Nanobody substitutions against a Paenibacillus RES domain-containing protein

The target is a RES domain-containing protein from Paenibacillus: MYVSNNVDALNKYQQFTKLFEKNRFLIDQDHDFIKHYLSSLATKTHEVRKGQKFYRARVNGLSPFENDKDLDAPPDGKASFGRVNPRGISYLYVAETKKTVIAEVQPWLNASITIAECTALDSLKVVDLLPSQQEIVAAHSYRKVISDEFSKPVRPDTKELDYVPTQYMAEWFKSKGLDGIRYGSALHFGGINLAFFDPTKLQVRKIEEVTVKAIDYSTD

The starting nanobody, numbered sequentially along its chain, is: QVQLVETGGGLVQAGGSLRLSCAASGRTFSLYLIAWFRQAPGTEREFVALIDSDGDSAYADSVKGRFVISRDNDKNMAYLQMNSLKSEDTAIYYCGAVRSGRLFPLSKPSSYDYWGQGTQVTVSS

The predicted pose of the binder on its target:
Amino acid sequence: MYVSNNVDALNKYQQFTKLFEKNRFLIDQDHDFIKHYLSSLATKTHEVRKGQKFYRARVNGLSPFENDKDLDAPPDGKASFGRVNPRGISYLYVAETKKTVIAEVQPWLNASITIAECTALDSLKVVDLLPSQQEIVAAHSYRKVISDEFSKPVRPDTKELDYVPTQYMAEWFKSKGLDGIRYGSALHFGGINLAFFDPTKLQVRKIEEVTVKAIDYSTD
Amino acid sequence: QVQLVETGGGLVQAGGSLRLSCAASGRTFSLYLIAWFRQAPGTEREFVALIDSDGDSAYADSVKGRFVISRDNDKNMAYLQMNSLKSEDTAIYYCGAVRSGRLFPLSKPSSYDYWGQGTQVTVSS
């Protein structure tokens, strides 16, 4: 059962996001959110073992992607902005399972999808934004609130400035020597996503093509 | 792989003006955020102004209203127009560069990947 006190943590996060409306370049490093809550979040980490595998996907156009390079993260300078990366800076977005990564690309019925396997070339350490069961039921869980912010799907009305706070938090984690972030999927219950700050630390290899045969929705 | 060279420093009387230039070598200048820092003897390098690849800028409070940063991507140049100079503006001025899109923390010299050699500005009474 979810506890309604996430409203207080969400309000404090929203107060933090307003700093970026005024001056996104010169954020006060002594701000309470940074000092107390970001630091606390960084204490829970997850080890990615050398050889551990993840999945990345792209929806095909007229023909499937042929080369492993077609599934790489964009080159630096060419990256569109995302929830985790600012415009022009490239991070590698992956999921722990094929089912999760397929949901994350938000395909339509009969869409053709190319799936790549991404293999860690070294041991990596990521910040773990997945809340524990205690944190899910706790009144003050910033981990739950922040995980949900990273998990939100891209919408047609999403603006670049809407992502600046999550991009800032990712850059803060990167500045602490972490290799990426691990967060939940809003599109696949129980699914887990990762974003790696240095795409060269994983090898991307095309493994299969699939076609979407059914899509199920749950509503209130 | 960006080299930066500052020019335009010199001796000027209080109340006067100078324009500093930061010339960059390399074809990727337009992808970089450019900042000016300054360092007086016995002090740490302090933030003065920045301008990102889209032309959005920010200034230290001590120079706001007096200094204007600008850039010309076609010429691989950034400029710092310094007006109403005061004796406390005396320093070596450095331009620094980092990929545009970085947010954290742009007022600190450690956030910048490339630096010029500096140009001396001296403001006499």

All structures and outcomes here come from computational prediction, and none was measured.

The first candidate combines L103F and L106I in the nanobody's CDR3, and is a far poorer predicted binder than the starting design, its parent. Originally, L103 nestles among the target's R24, V164, Q167 and Y168, with a backbone hydrogen bond to E171, while L106 rests against target F25. A bulky ring or a branch near the backbone could disturb these fits, but the candidate cannot be placed reliably, and the two effects cannot be separated.

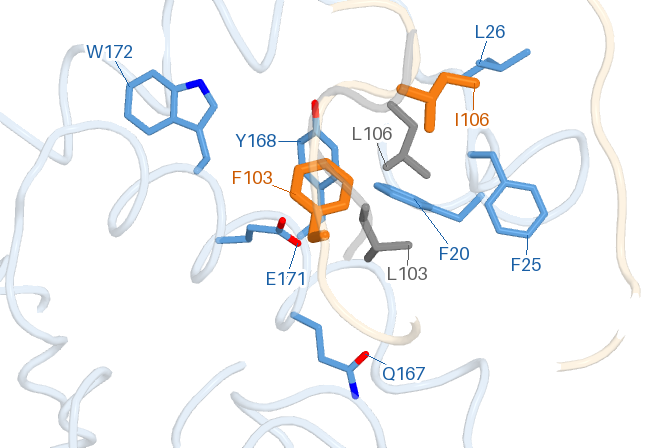
L103F and L106I, overlaid on the parent's pose near target F25, L26, Y168 and E171, with old side chains gray, new ones orange and target residues blue. These views use one predicted model apiece and draw its polar contacts as dashes; the discussion ignores those that don't recur across predictions.

Pairing D52I in CDR2 with L106F is predicted to impair binding severely. The parent's D52 lies against target F25 and forms a salt bridge with R24, which isoleucine cannot do. Phenylalanine at 106 also adds bulk beside F25. Either could matter, and no dependable binding geometry emerges.

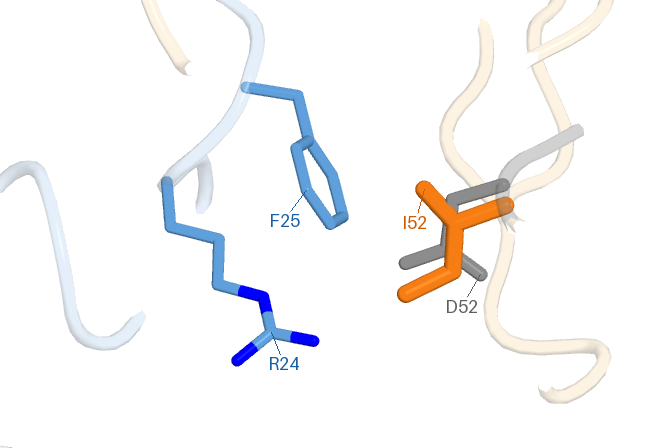
D52I beside target R24 and F25.

With L33G in CDR1 and R99T in CDR3, the candidate is a much poorer predicted binder. Glycine removes the side chain that meets target F25. Threonine is much shorter than R99, which reaches target D76 and hydrogen-bonds to the backbone of G88. Both may leave gaps, although the new complex is too uncertain to show this.

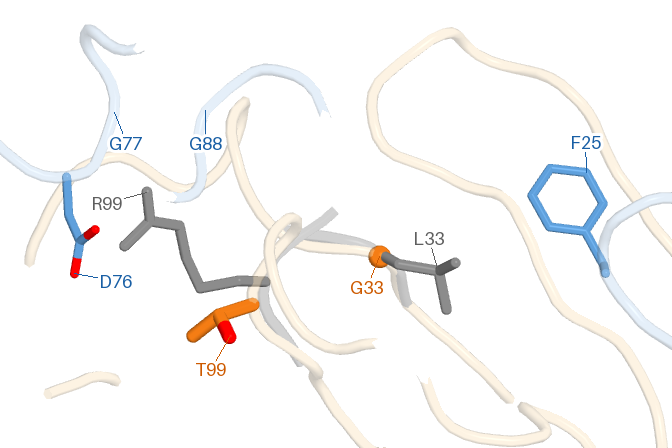
L33G and R99T, overlaid on the parent's pose, with target F25, D76, G77 and G88.

The CDR3 substitutions F104Y and P105G give a better predicted binder, which becomes the parent. Tyrosine keeps phenylalanine's contacts with the target's Q29, Y168, E171, W172 and S175, including the backbone hydrogen bond to E171, and adds a hydrogen bond to Q29. Glycine gives up most of proline's contact with Q29. Elsewhere, the nanobody's K108 gains a hydrogen bond to Q29, and L103 loses touch with target V164. Added polar bonding or a more flexible loop may help, but neither substitution can take the credit alone.

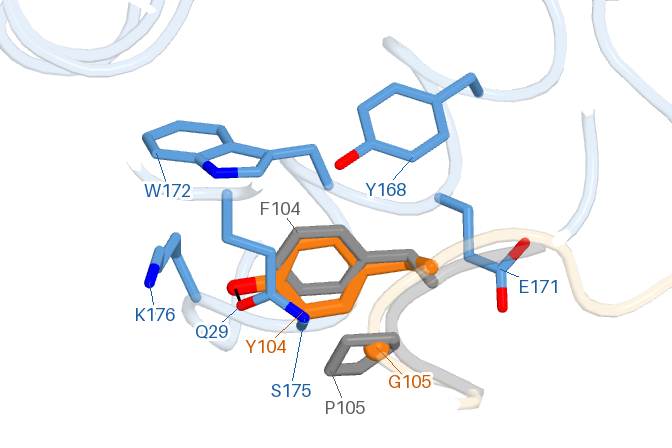
F104Y and P105G with target Q29, Y168, E171, W172 and S175.

Next, L50M in CDR2 and L106D are predicted to impair binding greatly. Both parent leucines press against target F25. Methionine stays hydrophobic, whereas aspartate brings a charge to a nonpolar contact. That mismatch is a plausible cause, though the model offers no trustworthy arrangement to check it against.

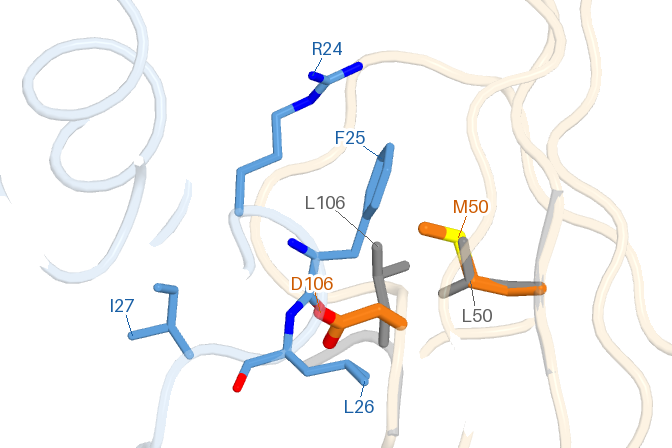
L50M and L106D, overlaid on the parent's pose near target R24, F25, L26 and I27.

A candidate carrying D56S in CDR2 and S107I in CDR3 is a poorer predicted binder. Serine stays against target F25 but replaces aspartate's salt bridge to R24 with a hydrogen bond. The nanobody's D54 picks up a bridge to R24, while D52 loses its own and L103 loses contact with that arginine. Position 107 only grazes target L26 before and after, so the disruption around R24 seems the likelier explanation.

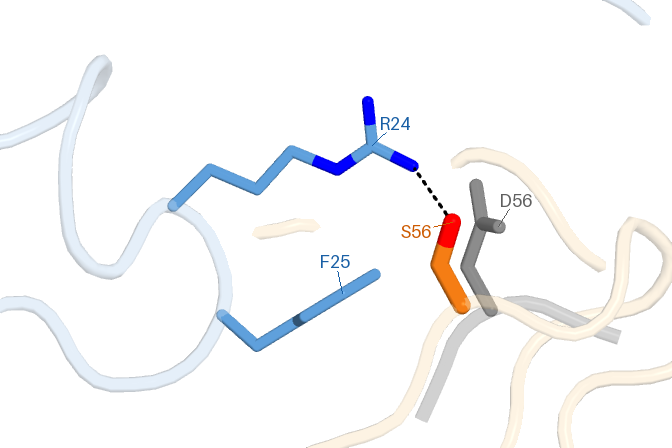
D56S beside target R24 and F25.

Introducing L50Y together with G101L in CDR3 is predicted to impair binding sharply. Tyrosine is larger than the leucine that meets target F25. G101 sits just within reach of the target's P86, R87, I89 and E171, where a side chain may not fit. Crowding at either site is only an inference, since the candidate's position on the target is unresolved.

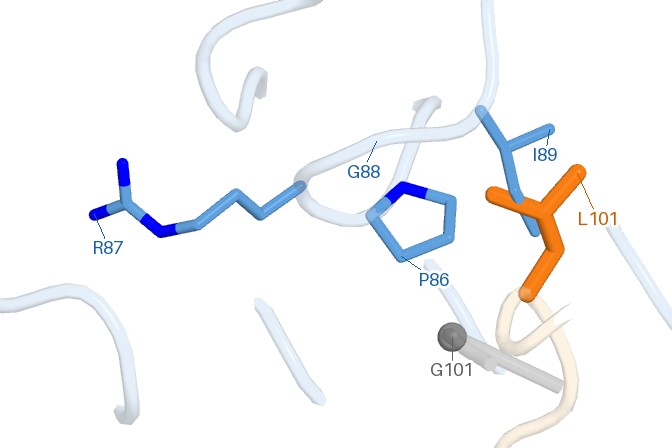
G101L, overlaid on the parent's pose, with target P86, R87, G88 and I89.

On its own, S107N leaves predicted binding about the same, and the parent is kept. Serine brushes target L26, and asparagine brushes both L26 and Q29. Neither engages firmly, which suits a peripheral position with room for either small polar residue.

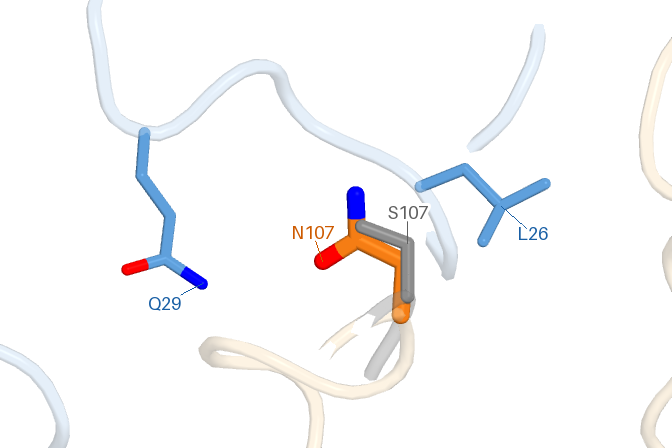
S107N near target L26 and Q29.

The CDR3 pair R102A and K108I makes a far poorer predicted binder. In the parent, R102 forms a salt bridge with target E171, and K108 hydrogen-bonds to target Q29. The nonpolar replacements can supply neither interaction. No reliable complex is predicted, and the cost of each loss is unknown.

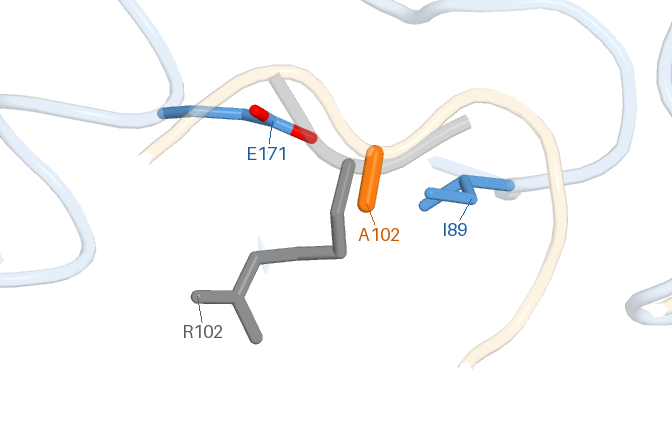
R102A with target I89 and E171.

Combining S57T in CDR2 with R99Q is predicted to improve binding, and both pass into the new parent. Residue 57 only skims target F25 in either form. R99 had by now become loosely associated with the target's D76, G77, G88 and I89, whereas glutamine settles against D76 and hydrogen-bonds to the G88 backbone. The nanobody's L103 also regains target V164. The shorter, neutral amide may fit this loop better, though its effect is not isolated.

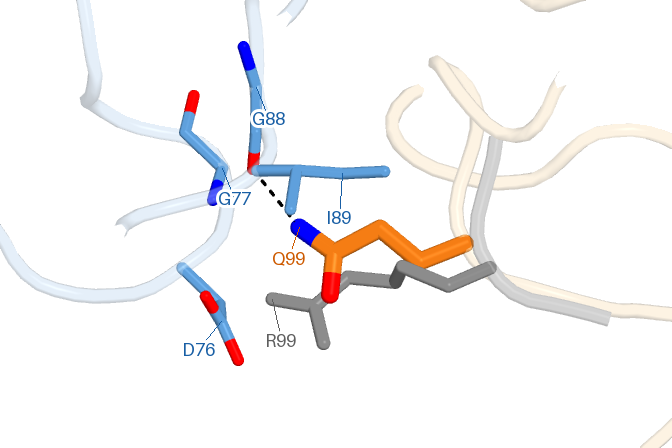
R99Q with target D76, G77, G88 and I89.

The candidate with L50F and G105Y is a much poorer predicted binder. One aromatic ring replaces the leucine against target F25, and another replaces a glycine that makes only glancing contact with target Q29. The interface may lack room for one or both, but the predicted placement is too doubtful to tell.

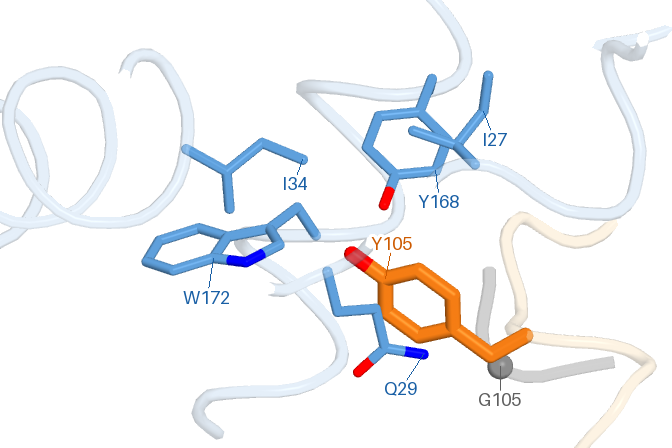
G105Y, overlaid on the parent's pose, with target I27, Q29, I34, Y168 and W172.

The single substitution L103E is predicted to impair binding severely, leaving no credible model of the complex. Leucine fills the space among the target's R24, V164, Q167 and Y168. Glutamate might seem a good partner for R24, but it would put a charge into a largely nonpolar contact near the acidic target residue E171. This site appears to need a hydrophobic side chain.

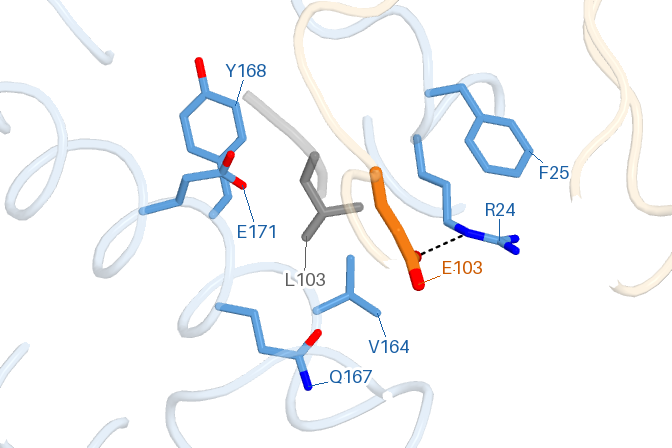
L103E among target R24, F25, V164, Q167, Y168 and E171.

Together, L31Y in CDR1 and Y104R yield a far poorer predicted binder. L31 lies against target G77, where tyrosine would add bulk. Arginine at 104 would bring a long, charged side chain to the target's aromatic Y168 and W172. Either might be disruptive, and the model cannot settle how this candidate would sit.

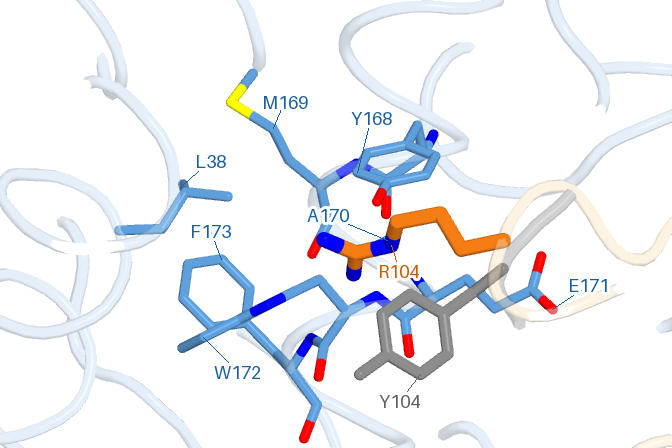
Y104R, overlaid on the parent's pose near target Y168, E171 and W172.

L103F returns, now with K108H, and the pair is predicted to impair binding greatly. Phenylalanine keeps the target's R24, V164 and Y168 and the backbone bond to E171, but trades Q167 for F25. Residue 108 is only marginally in contact with target Q29 as either lysine or histidine. Farther away, the nanobody's D54 loses a salt bridge that it makes with target R87 in the parent. The larger ring may shift the nanobody, although these modest contact changes do not fully explain so large a loss.

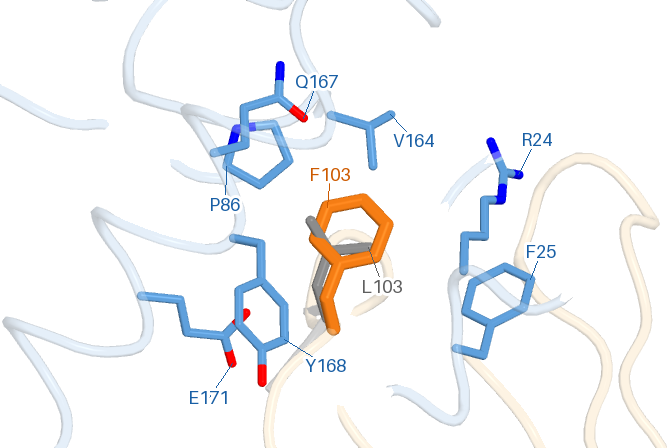
L103F among target R24, F25, V164, Q167, Y168 and E171.

Tested alone, L106F gives a much poorer predicted binder, with no dependable orientation on the target. Leucine's contact with target F25 evidently cannot be filled by just any hydrophobic residue. Shape probably matters, which is consistent with the earlier candidates carrying isoleucine or aspartate here. This substitution could also account for the loss seen alongside D52I, so that candidate says little about D52.

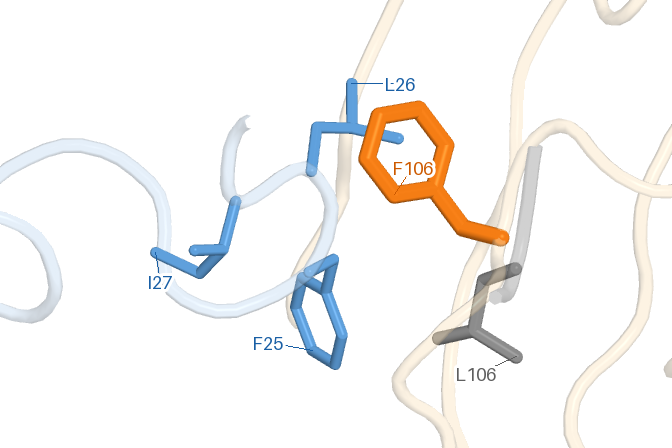
L106F, overlaid on the parent's pose, with target F25, L26 and I27.

The substitution Y104V is predicted to improve binding and is retained. Valine gives up tyrosine's contacts with the target's Q29 and S175, including the hydrogen bond to Q29. It still meets Y168, E171 and W172 and keeps the backbone bond to E171. The ring and its hydroxyl are therefore dispensable in this model. A compact hydrophobic side chain may sit more comfortably here, but the contacts alone do not explain the gain.

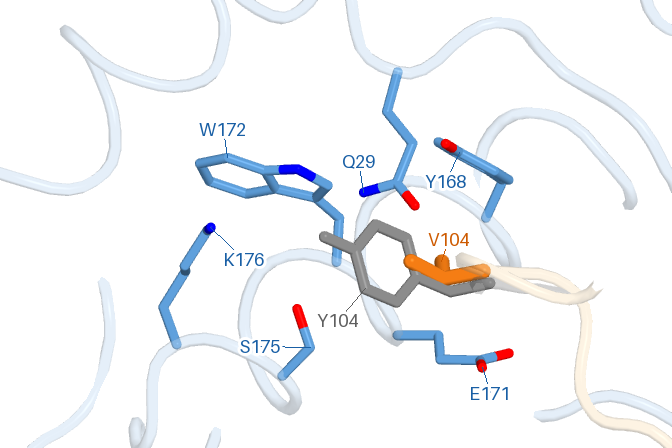
Y104V with target Q29, Y168, E171, W172 and S175.

This candidate is the best overall, with a confidently modelled interface, and is a far better predicted binder than the starting design. It differs from the start by S57T, R99Q, F104V and P105G: QVQLVETGGGLVQAGGSLRLSCAASGRTFSLYLIAWFRQAPGTEREFVALIDSDGDTAYADSVKGRFVISRDNDKNMAYLQMNSLKSEDTAIYYCGAVQSGRLVGLSKPSSYDYWGQGTQVTVSS

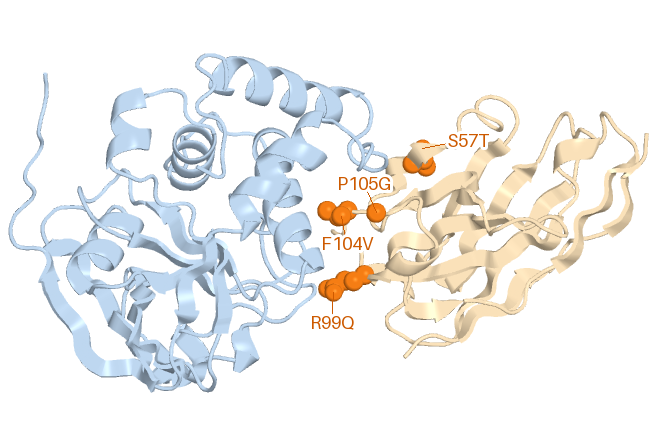
The final complex, with the target pale blue, the nanobody pale orange and side chains that differ from the start as orange spheres.

For this target, the predictions favor a close hydrophobic fit around its F25 and L26, supplied by the nanobody's L33, L50, A58, L106 and framework residue F47. Leucine at 106 has the most direct support, since L33 and L50 were changed only alongside other residues. Against the target's helical surface, they favor leucine at 103 and a compact valine at 104, both bonding through the backbone to E171.

Around these contacts, the favored design matches the target's charges, with D52 and D56 facing R24, D54 facing R87, and R102 facing E171. Its Q99 bonds to the backbone of target G88, and its L31 rests against target G77. These choices are less firmly established individually, while nanobody position 107 accepts either serine or asparagine.

The predictions argue against a charge at 103 or phenylalanine at 106. More tentatively, they discourage aromatic rings at 50 and 103, bulky replacements for the glycines at 101 and 105, and removal of the salt bridges. They favor side chains that fit the available space, even when a larger one would touch more of the target.